Biochemist: A tyrosine lies at the heart of this site, on a strand of a bacterial YbjN domain-containing protein. The target sequence is: MPGSASVKDEVTTLSAEMLRRFCEANDYSYSSDKDGNVRLSFDYSEERDSVLKVRIDRSGKAESILWIRVTSDRRYDADRLDEVLGAINEYHIEKRWPKVYAEVKGKAILITCETQLDVAMGIHQALLDETIGRALSSANTFHKWMFARNIPART

The starting minibinder is: GIVEVEAPGFKVTIEIKQKGDKYFVEVDVYYIENGKPEHEFHWIRKDTYEEAKRRKRKNIRKARALRELYLAGEFVSWEELDDSDFDDDDDN

This is the structural model for those sequences.
């Protein structure tokens, strides 16, 4: 078979190798666990006052759901939940991407941007690369926007 | 070259690879868990060969620690060990 060009054009079952190819094509530092799930991070940035932790998983029955989560390490006090949710709702009204949610963990709020795509019918590498790239870019944009809302962070 | 940290049913390989003007420190972890072979992979970008060599030395220390846990019957993933535990002032 031809090399990477043939792989890029082929519609196949979503695989761990496809996730690794995405990471390597973008020269990302990353890890892949025994199930083929990928972890990477975006370094601390002053524009968002945080590090972003990325999980790219194959989820669901038959591992056919591409599941991308981008979680900020910036924490908010749980007593500010209404303010946090209000900001998130404002963003959802104005923007197509991504899904954003807040989770209360003890006295803190963690915020995650999420993208999921059901690829039980198969996917080719170019669509996968575009989907992950958009998910990461839109998550970074949200986290910068959220920091600019000036809701005080928990230290 | 390639450094191997081995025990029966366990192997970690650590290698520096160059891609363009960047260096990548590659780690492959192979082990047997519940009779099943498993594989984990770690790939970290460094801007210079010297940075990659320092990370490689750190990863060798981490691989040795992981081997000891495996030999003690503990199945710990590469990511579960804190990288900061393997820093060495001599690497700086």
């Amino acid at each position: 078979m031809p090399g990477s060009a043939s792989v890029k054009d082929e519609v196949t079952t979503l695989s761990a190798e496809m996730l690794r190819r995405f990471c390597e094509a973008n020269d990302y530092s990353y890890s892949s666990d025994k199930d083929g799930n990928v972890r990477l991070s975006f370094d601390y940035s002053e524009e968002r006052d945080s590090v972003l932790k990325v999980r790219i998983d194959r989820s669901g029955k038959a591992e056919s759901i591409l599941w991308i989560r981008v979680t900020s390490d910036r924490r908010y006090d749980a007593d500010r939940l209404d303010e946090v949710l209000g900001a998130i709702n404002e963003y959802h009204i104005e923007k197509r991407w991504p899904k954003v949610y807040a989770e209360v963990k003890g006295k803190a709020i963690l915020i995650t941007c999420e993208t999921q795509l059901d690829v039980a019918m198969g996917i080719h590498q170019a669509l996968l690369d575009e989907t992950i790239g958009r998910a990461l870019s839109s998550a970074n944009t949200f986290h910068k926007w959220m920091f600019a809302r000036n809701i005080p962070a928990r230290t | 070259g390639i450094v191997e940290v081995e025990a029966p049913g366990f192997k970690v390989t650590i290698e520096i690879k160059q891609k363009g003007d960047k260096y990548f420190v590659e780690v492959d972890v192979y082990y047997i868990e519940n009779g099943k072979p498993e594989h984990e992979f770690h790939w970290i970008r460094k801007d210079t060969y010297e940075e990659a060599k320092r990370r490689k030395r750190k990863n060798i220390r981490k691989a040795r620690a992981l081997r000891e846990l495996y030999l003690a019957g503990e199945f710990v993933s590469w990511e579960e060990l804190d990288d900061s535990d393997f820093d060495d002032d001599d690497d700086n």

How do they meet?

Structural biologist: Every structure and outcome here is a computed prediction, with no laboratory measurement behind it. The binder's fourth strand pairs with the backbone of that tyrosine, target Tyr30, and of target Ser32. The target's Asp27 and Lys34 flank the pairing.

Biochemist: Binder His42, on that fourth strand, rests against target Ser31. Should His42Gln be considered a gain-of-binding variant?

Structural biologist: Yes, it gains predicted binding and becomes the working design. Gln42 also rests against Ser31, so the contacts leave the gain unexplained.

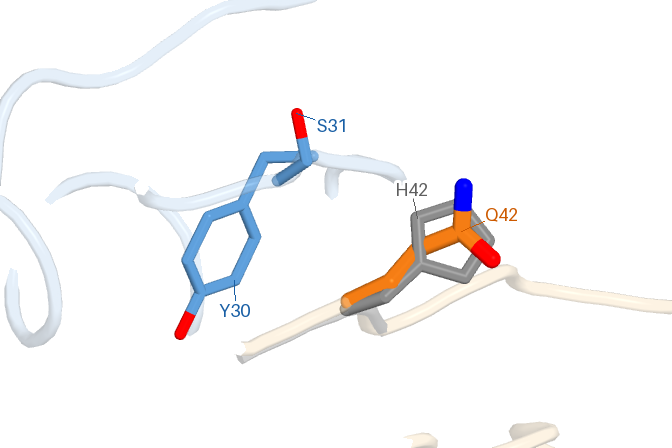
His42Gln beside target Tyr30 and Ser31, with the old side chain gray, the new one orange and target residues blue. The close-ups each come from a single predicted structure, whose polar contacts are dashed; a bond that most other predictions lack is treated as absent in the text.

Biochemist: Binder Tyr31, on the third strand, grazes target Lys34. Is binding lower or higher after Tyr31Ser?

Structural biologist: Neither; the prediction is essentially the same, so tyrosine stays. Serine makes no lasting target contact, suggesting that this touch contributes little here.

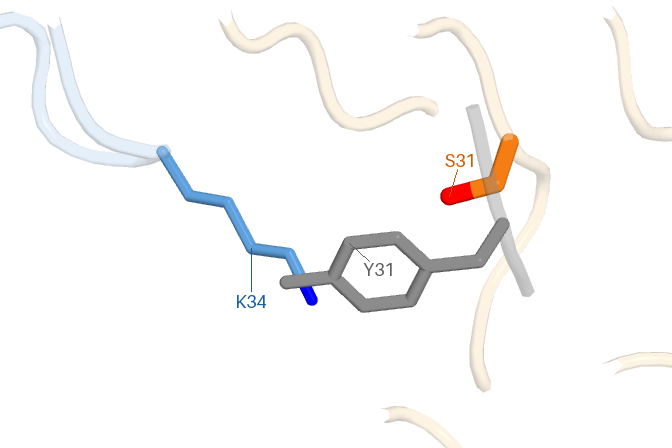
Tyr31Ser with target Lys34.

Biochemist: Glu79, in a binder loop, hydrogen-bonds to target Ser31. What's Glu79Phe likely to do to binding?

Structural biologist: It's predicted to diminish it. Phenylalanine spreads across target Ser31, Ser32 and Asp33 without that hydrogen bond. Perhaps the rigid ring fits too poorly to repay the loss.

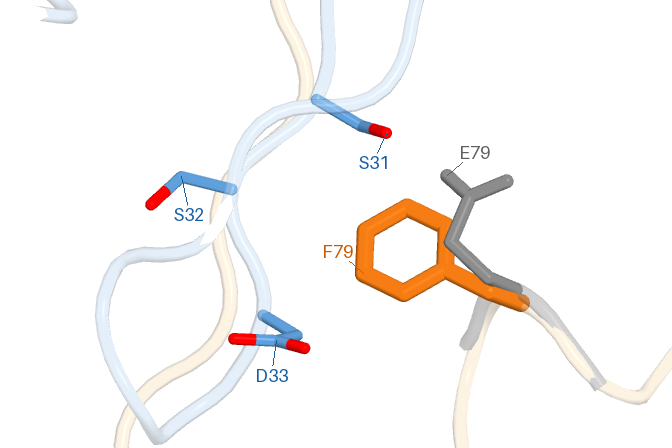
Glu79Phe with target Ser31, Ser32 and Asp33.

Biochemist: Binder Glu38, on the fourth strand, leans on target Lys34. Does Glu38Ala make the binder stickier?

Structural biologist: No, it's modelled as about equally sticky and isn't kept. Alanine hardly reaches Lys34, but binder Glu33 now lies against that lysine, possibly compensating.

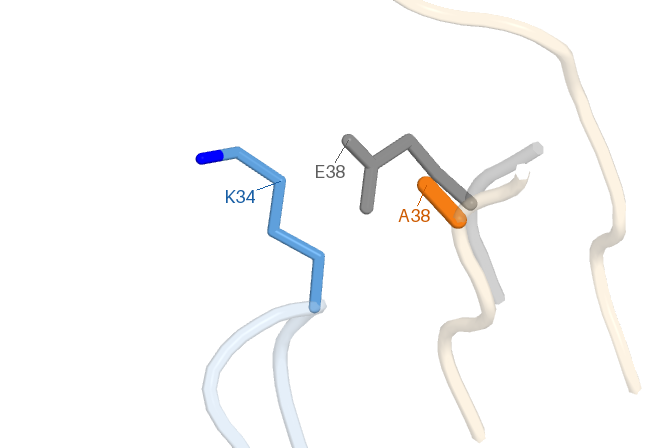
Glu38Ala with target Lys34.

Biochemist: Further along, binder Ile44 brushes target Ser29. What is the expected affinity change for Ile44Val?

Structural biologist: None to speak of, so isoleucine stays. Valine brushes Ser29 too, and the extra carbon appears dispensable.

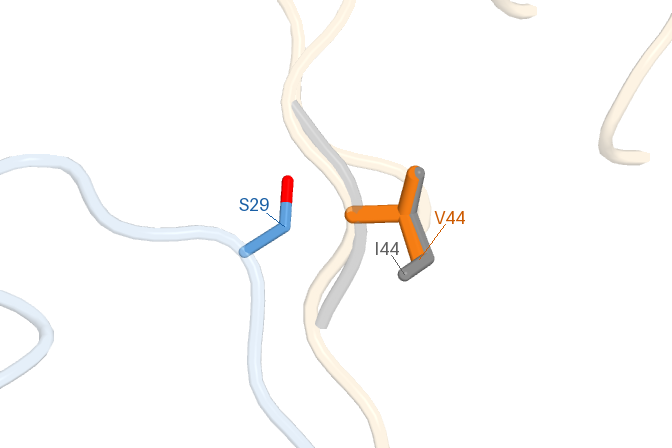
Ile44Val with target Ser29.

Biochemist: Binder Phe24, on the third strand, sits against target Asp27. Is Phe24Asn a gain-of-binding mutation?

Structural biologist: No, it loses predicted binding. Asparagine has no stable target contact. Binder Lys19 loses its salt bridge to Asp27 and its hydrogen bond to target Glu24's backbone, and binder Arg45 releases Asp27's backbone. The ring may hold this polar cluster in place.

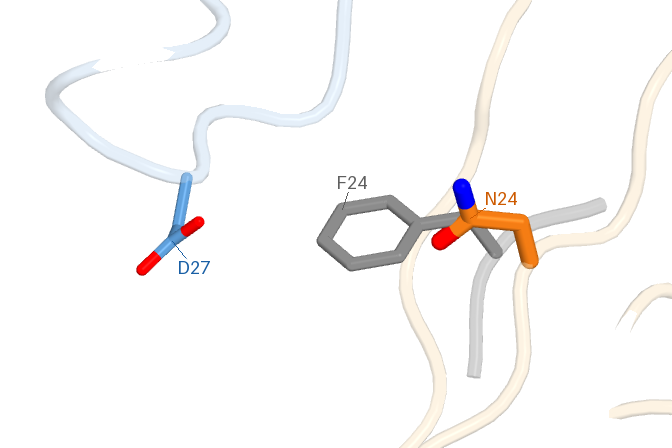
Phe24Asn with target Asp27.

Biochemist: Binder Glu79 still hydrogen-bonds to target Ser31. Is binding lower or higher after Glu79Leu?

Structural biologist: Higher, by prediction, making His42Gln/Glu79Leu the working design. Leucine covers target Ser31, Ser32, Asp33 and Arg39, and binder Gln42 now hydrogen-bonds to Ser31. A smaller, branched side chain probably fits this surface better than phenylalanine does.

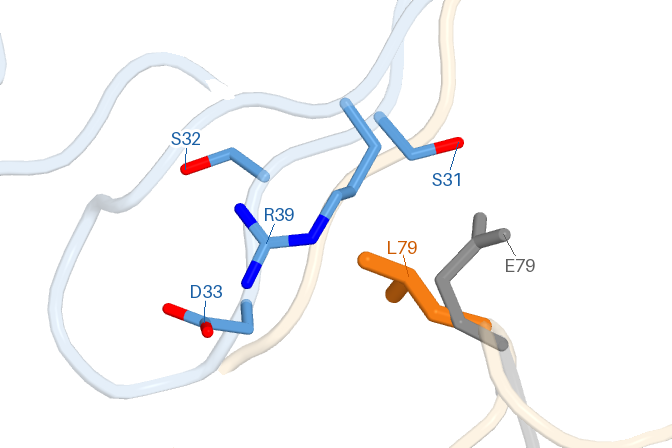
Glu79Leu with target Ser31, Ser32, Asp33 and Arg39.

Biochemist: In this design, binder Tyr31 still grazes target Lys34. What's Tyr31Gln likely to do?

Structural biologist: Diminish binding, the prediction says. Glutamine finds no lasting partner, binder Gln42 loses its bond to target Ser31, and binder Leu79 leaves target Ser32 and Arg39. The effect may be indirect.

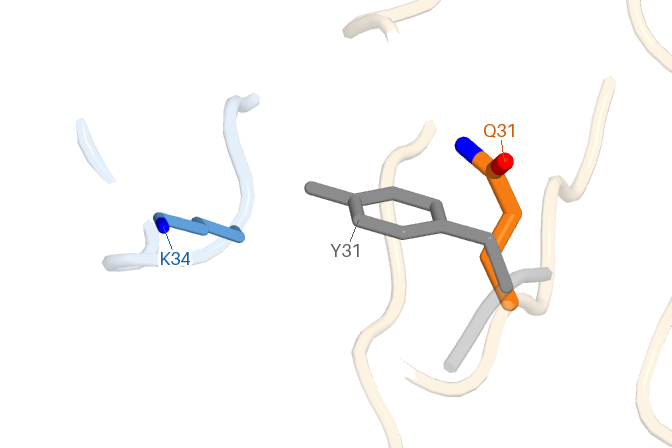
Tyr31Gln with target Lys34.

Biochemist: Binder Gln42 hydrogen-bonds to target Ser31. Does Gln42Met make the binder stickier?

Structural biologist: No, less sticky as modelled. Methionine touches Ser31 without the bond, and binder Leu79 loses target Ser32 and Arg39. An amide probably suits the serine better than a greasy side chain does.

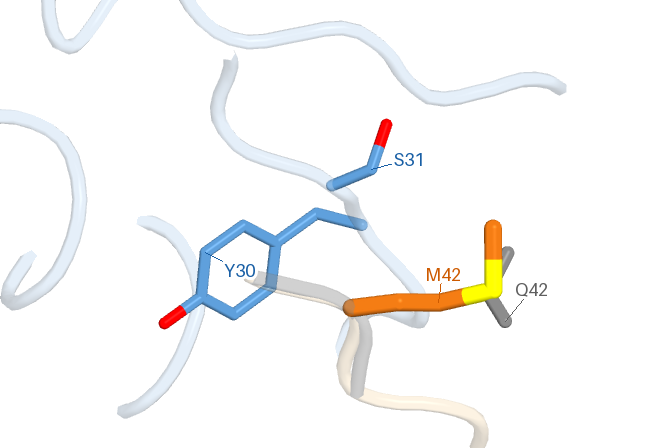
Gln42Met with target Tyr30 and Ser31.

Biochemist: Binder Glu40, on the fourth strand, lies against target Asp33 and Lys34. What affinity change is expected for Glu40Leu?

Structural biologist: A large predicted decrease. Leucine only skims target Ser32 and Asp33. Binder His39 gains a backbone bond with Lys34, but binder Glu33 loses its salt bridge there. Glutamate's negative charge may help position that lysine.

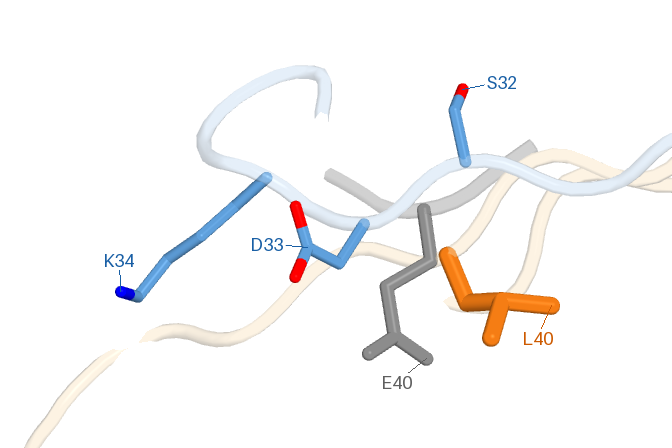
Glu40Leu with target Ser32, Asp33 and Lys34.

Biochemist: Should Glu40Trp, replacing the same contacts, be considered a gain-of-binding variant?

Structural biologist: No, predicted binding falls sharply. The binder can't be placed reliably, so I can't describe contacts. Lost charge and added bulk are both plausible causes.

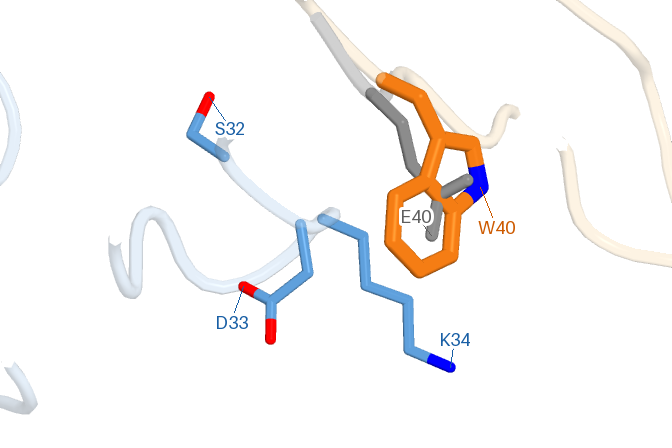
Glu40Trp with target Ser32, Asp33 and Lys34.

Biochemist: Glu40Lys reverses the charge beside target Asp33 and Lys34. Is binding lower or higher?

Structural biologist: Far lower in the prediction. The new lysine touches only Asp33, and binder His39 again pairs with Lys34 while binder Glu33 loses its bridge. All three replacements remove the negative charge, which suggests that it matters.

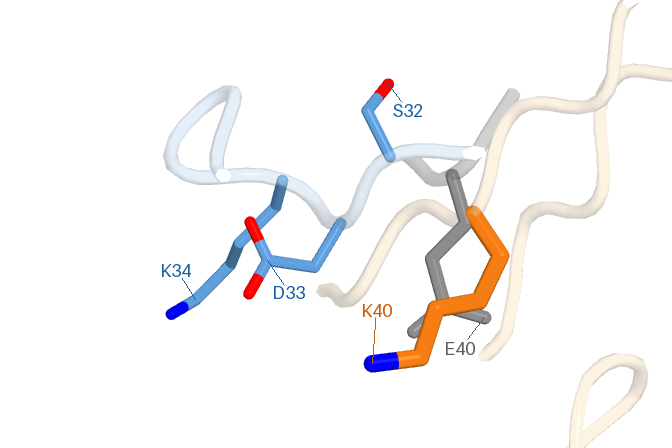
Glu40Lys with target Ser32, Asp33 and Lys34.

Biochemist: Binder Arg45, on the fourth strand, hydrogen-bonds to target Asp27's backbone, and through its own backbone to target Ser29. What's Arg45Trp likely to do?

Structural biologist: It's expected to diminish binding. Tryptophan keeps both bonds and lies across target Asp27, Tyr28 and Ser29. However, binder Phe24 leaves Asp27, and binder Lys19 loses its bond to target Glu24. The large ring may displace its neighbours.

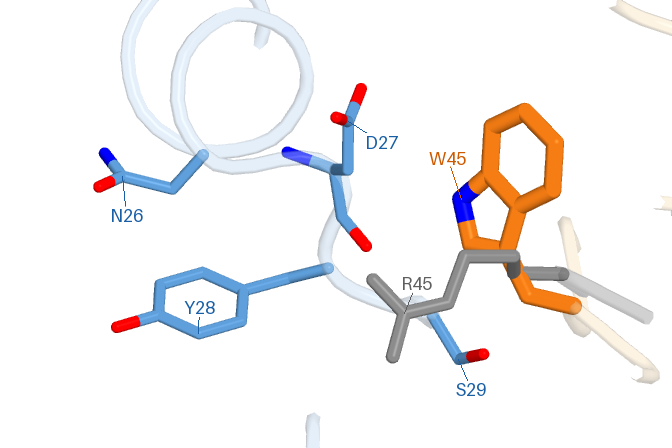
Arg45Trp with target Asn26, Asp27, Tyr28 and Ser29.

Biochemist: Ile60, in the binder's first helix, has no persistent target contact. Does Ile60Val make the binder stickier?

Structural biologist: No, about equally sticky by computation, and it isn't kept. Valine doesn't engage the target either, which probably explains that.

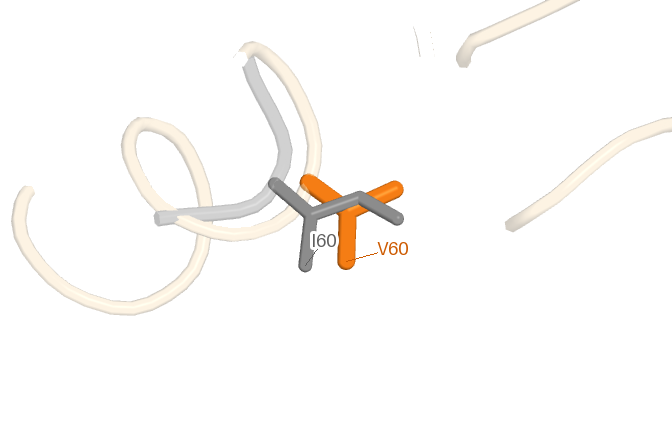
Ile60Val, with no target residue near enough to draw.

Biochemist: What affinity change is expected for Tyr31Glu, where the binder's tyrosine grazes target Lys34?

Structural biologist: A predicted decrease, although glutamate forms a salt bridge with Lys34. The contacts that binder Gln42 and Leu79 lose with Tyr31Gln go again. A new charge pair apparently needn't improve the whole interface.

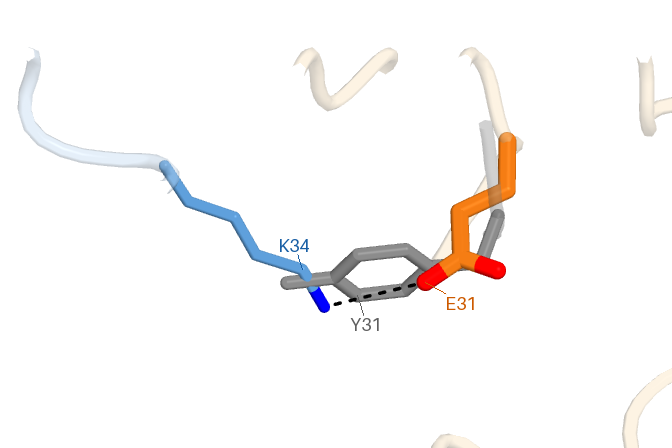
Tyr31Glu with target Lys34.

Biochemist: Binder His39, on the fourth strand, has only marginal contact with target Asp33 and Lys34. Is His39Trp a gain-of-binding variant?

Structural biologist: No, it loses modelled binding. Tryptophan's contact is just as marginal. Binder Phe41 gains target Arg20, while binder Gln42 and Leu79 shed those same contacts. The cause isn't clear.

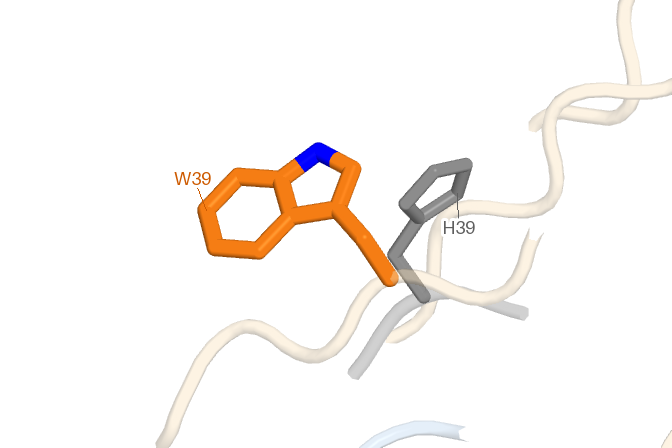
His39Trp, with no target residue close enough to show.

Biochemist: Binder Trp43, on that strand, rests on target Tyr30 and pairs with its backbone. Is binding lower or higher after Trp43Arg?

Structural biologist: Higher, as predicted, so it joins the working design. Arginine keeps both Tyr30 contacts, reaches target Glu24 and hydrogen-bonds to target Tyr28's backbone. A long, positive side chain plausibly suits this acidic patch. Binder Gln42 and Leu79 shed the same contacts here too, so those losses alone can't explain the earlier setbacks.

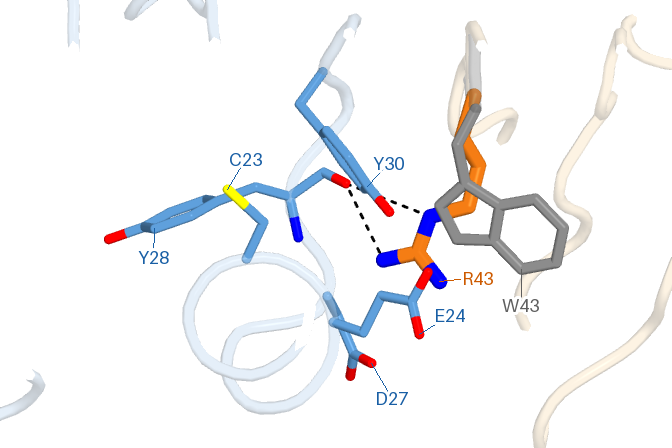
Trp43Arg with target Cys23, Glu24, Asp27, Tyr28 and Tyr30.

Biochemist: Which design is best overall?

Structural biologist: His42Gln/Trp43Arg/Glu79Leu, which is predicted to be far better than the start and has a confidently modelled interface. Its sequence is: GIVEVEAPGFKVTIEIKQKGDKYFVEVDVYYIENGKPEHEFQRIRKDTYEEAKRRKRKNIRKARALRELYLAGEFVSWLELDDSDFDDDDDN

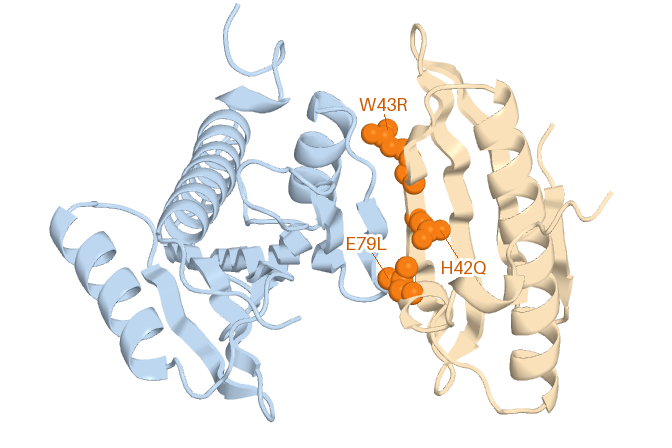
The final complex, with the target pale blue, the binder pale orange and the mutated side chains as orange spheres.

Biochemist: So what does this target want from a binder?

Structural biologist: The predictions favor a strand paired with the target's, through binder positions 41 and 43 to target Ser32 and Tyr30, with complementary charges at either end. Near target Glu24 and Asp27, that means binder Lys19, Arg43 and Arg45, supported by the ring of Phe24. Near target Lys34, it means binder Glu33 and especially Glu40. Around target Ser31, they favor polar glutamine at binder position 42 and moderately sized, hydrophobic leucine at 79.

Binder positions 38, 44 and 60 tolerate the smaller residues tried. The predictions argue against replacing Glu40 or Phe24, and against tryptophan at 39 or 45, phenylalanine at 79, methionine at 42, and glutamine or glutamate at 31. Extra contacts at one residue are no guarantee of a predicted gain, so judge each mutation by the whole interface.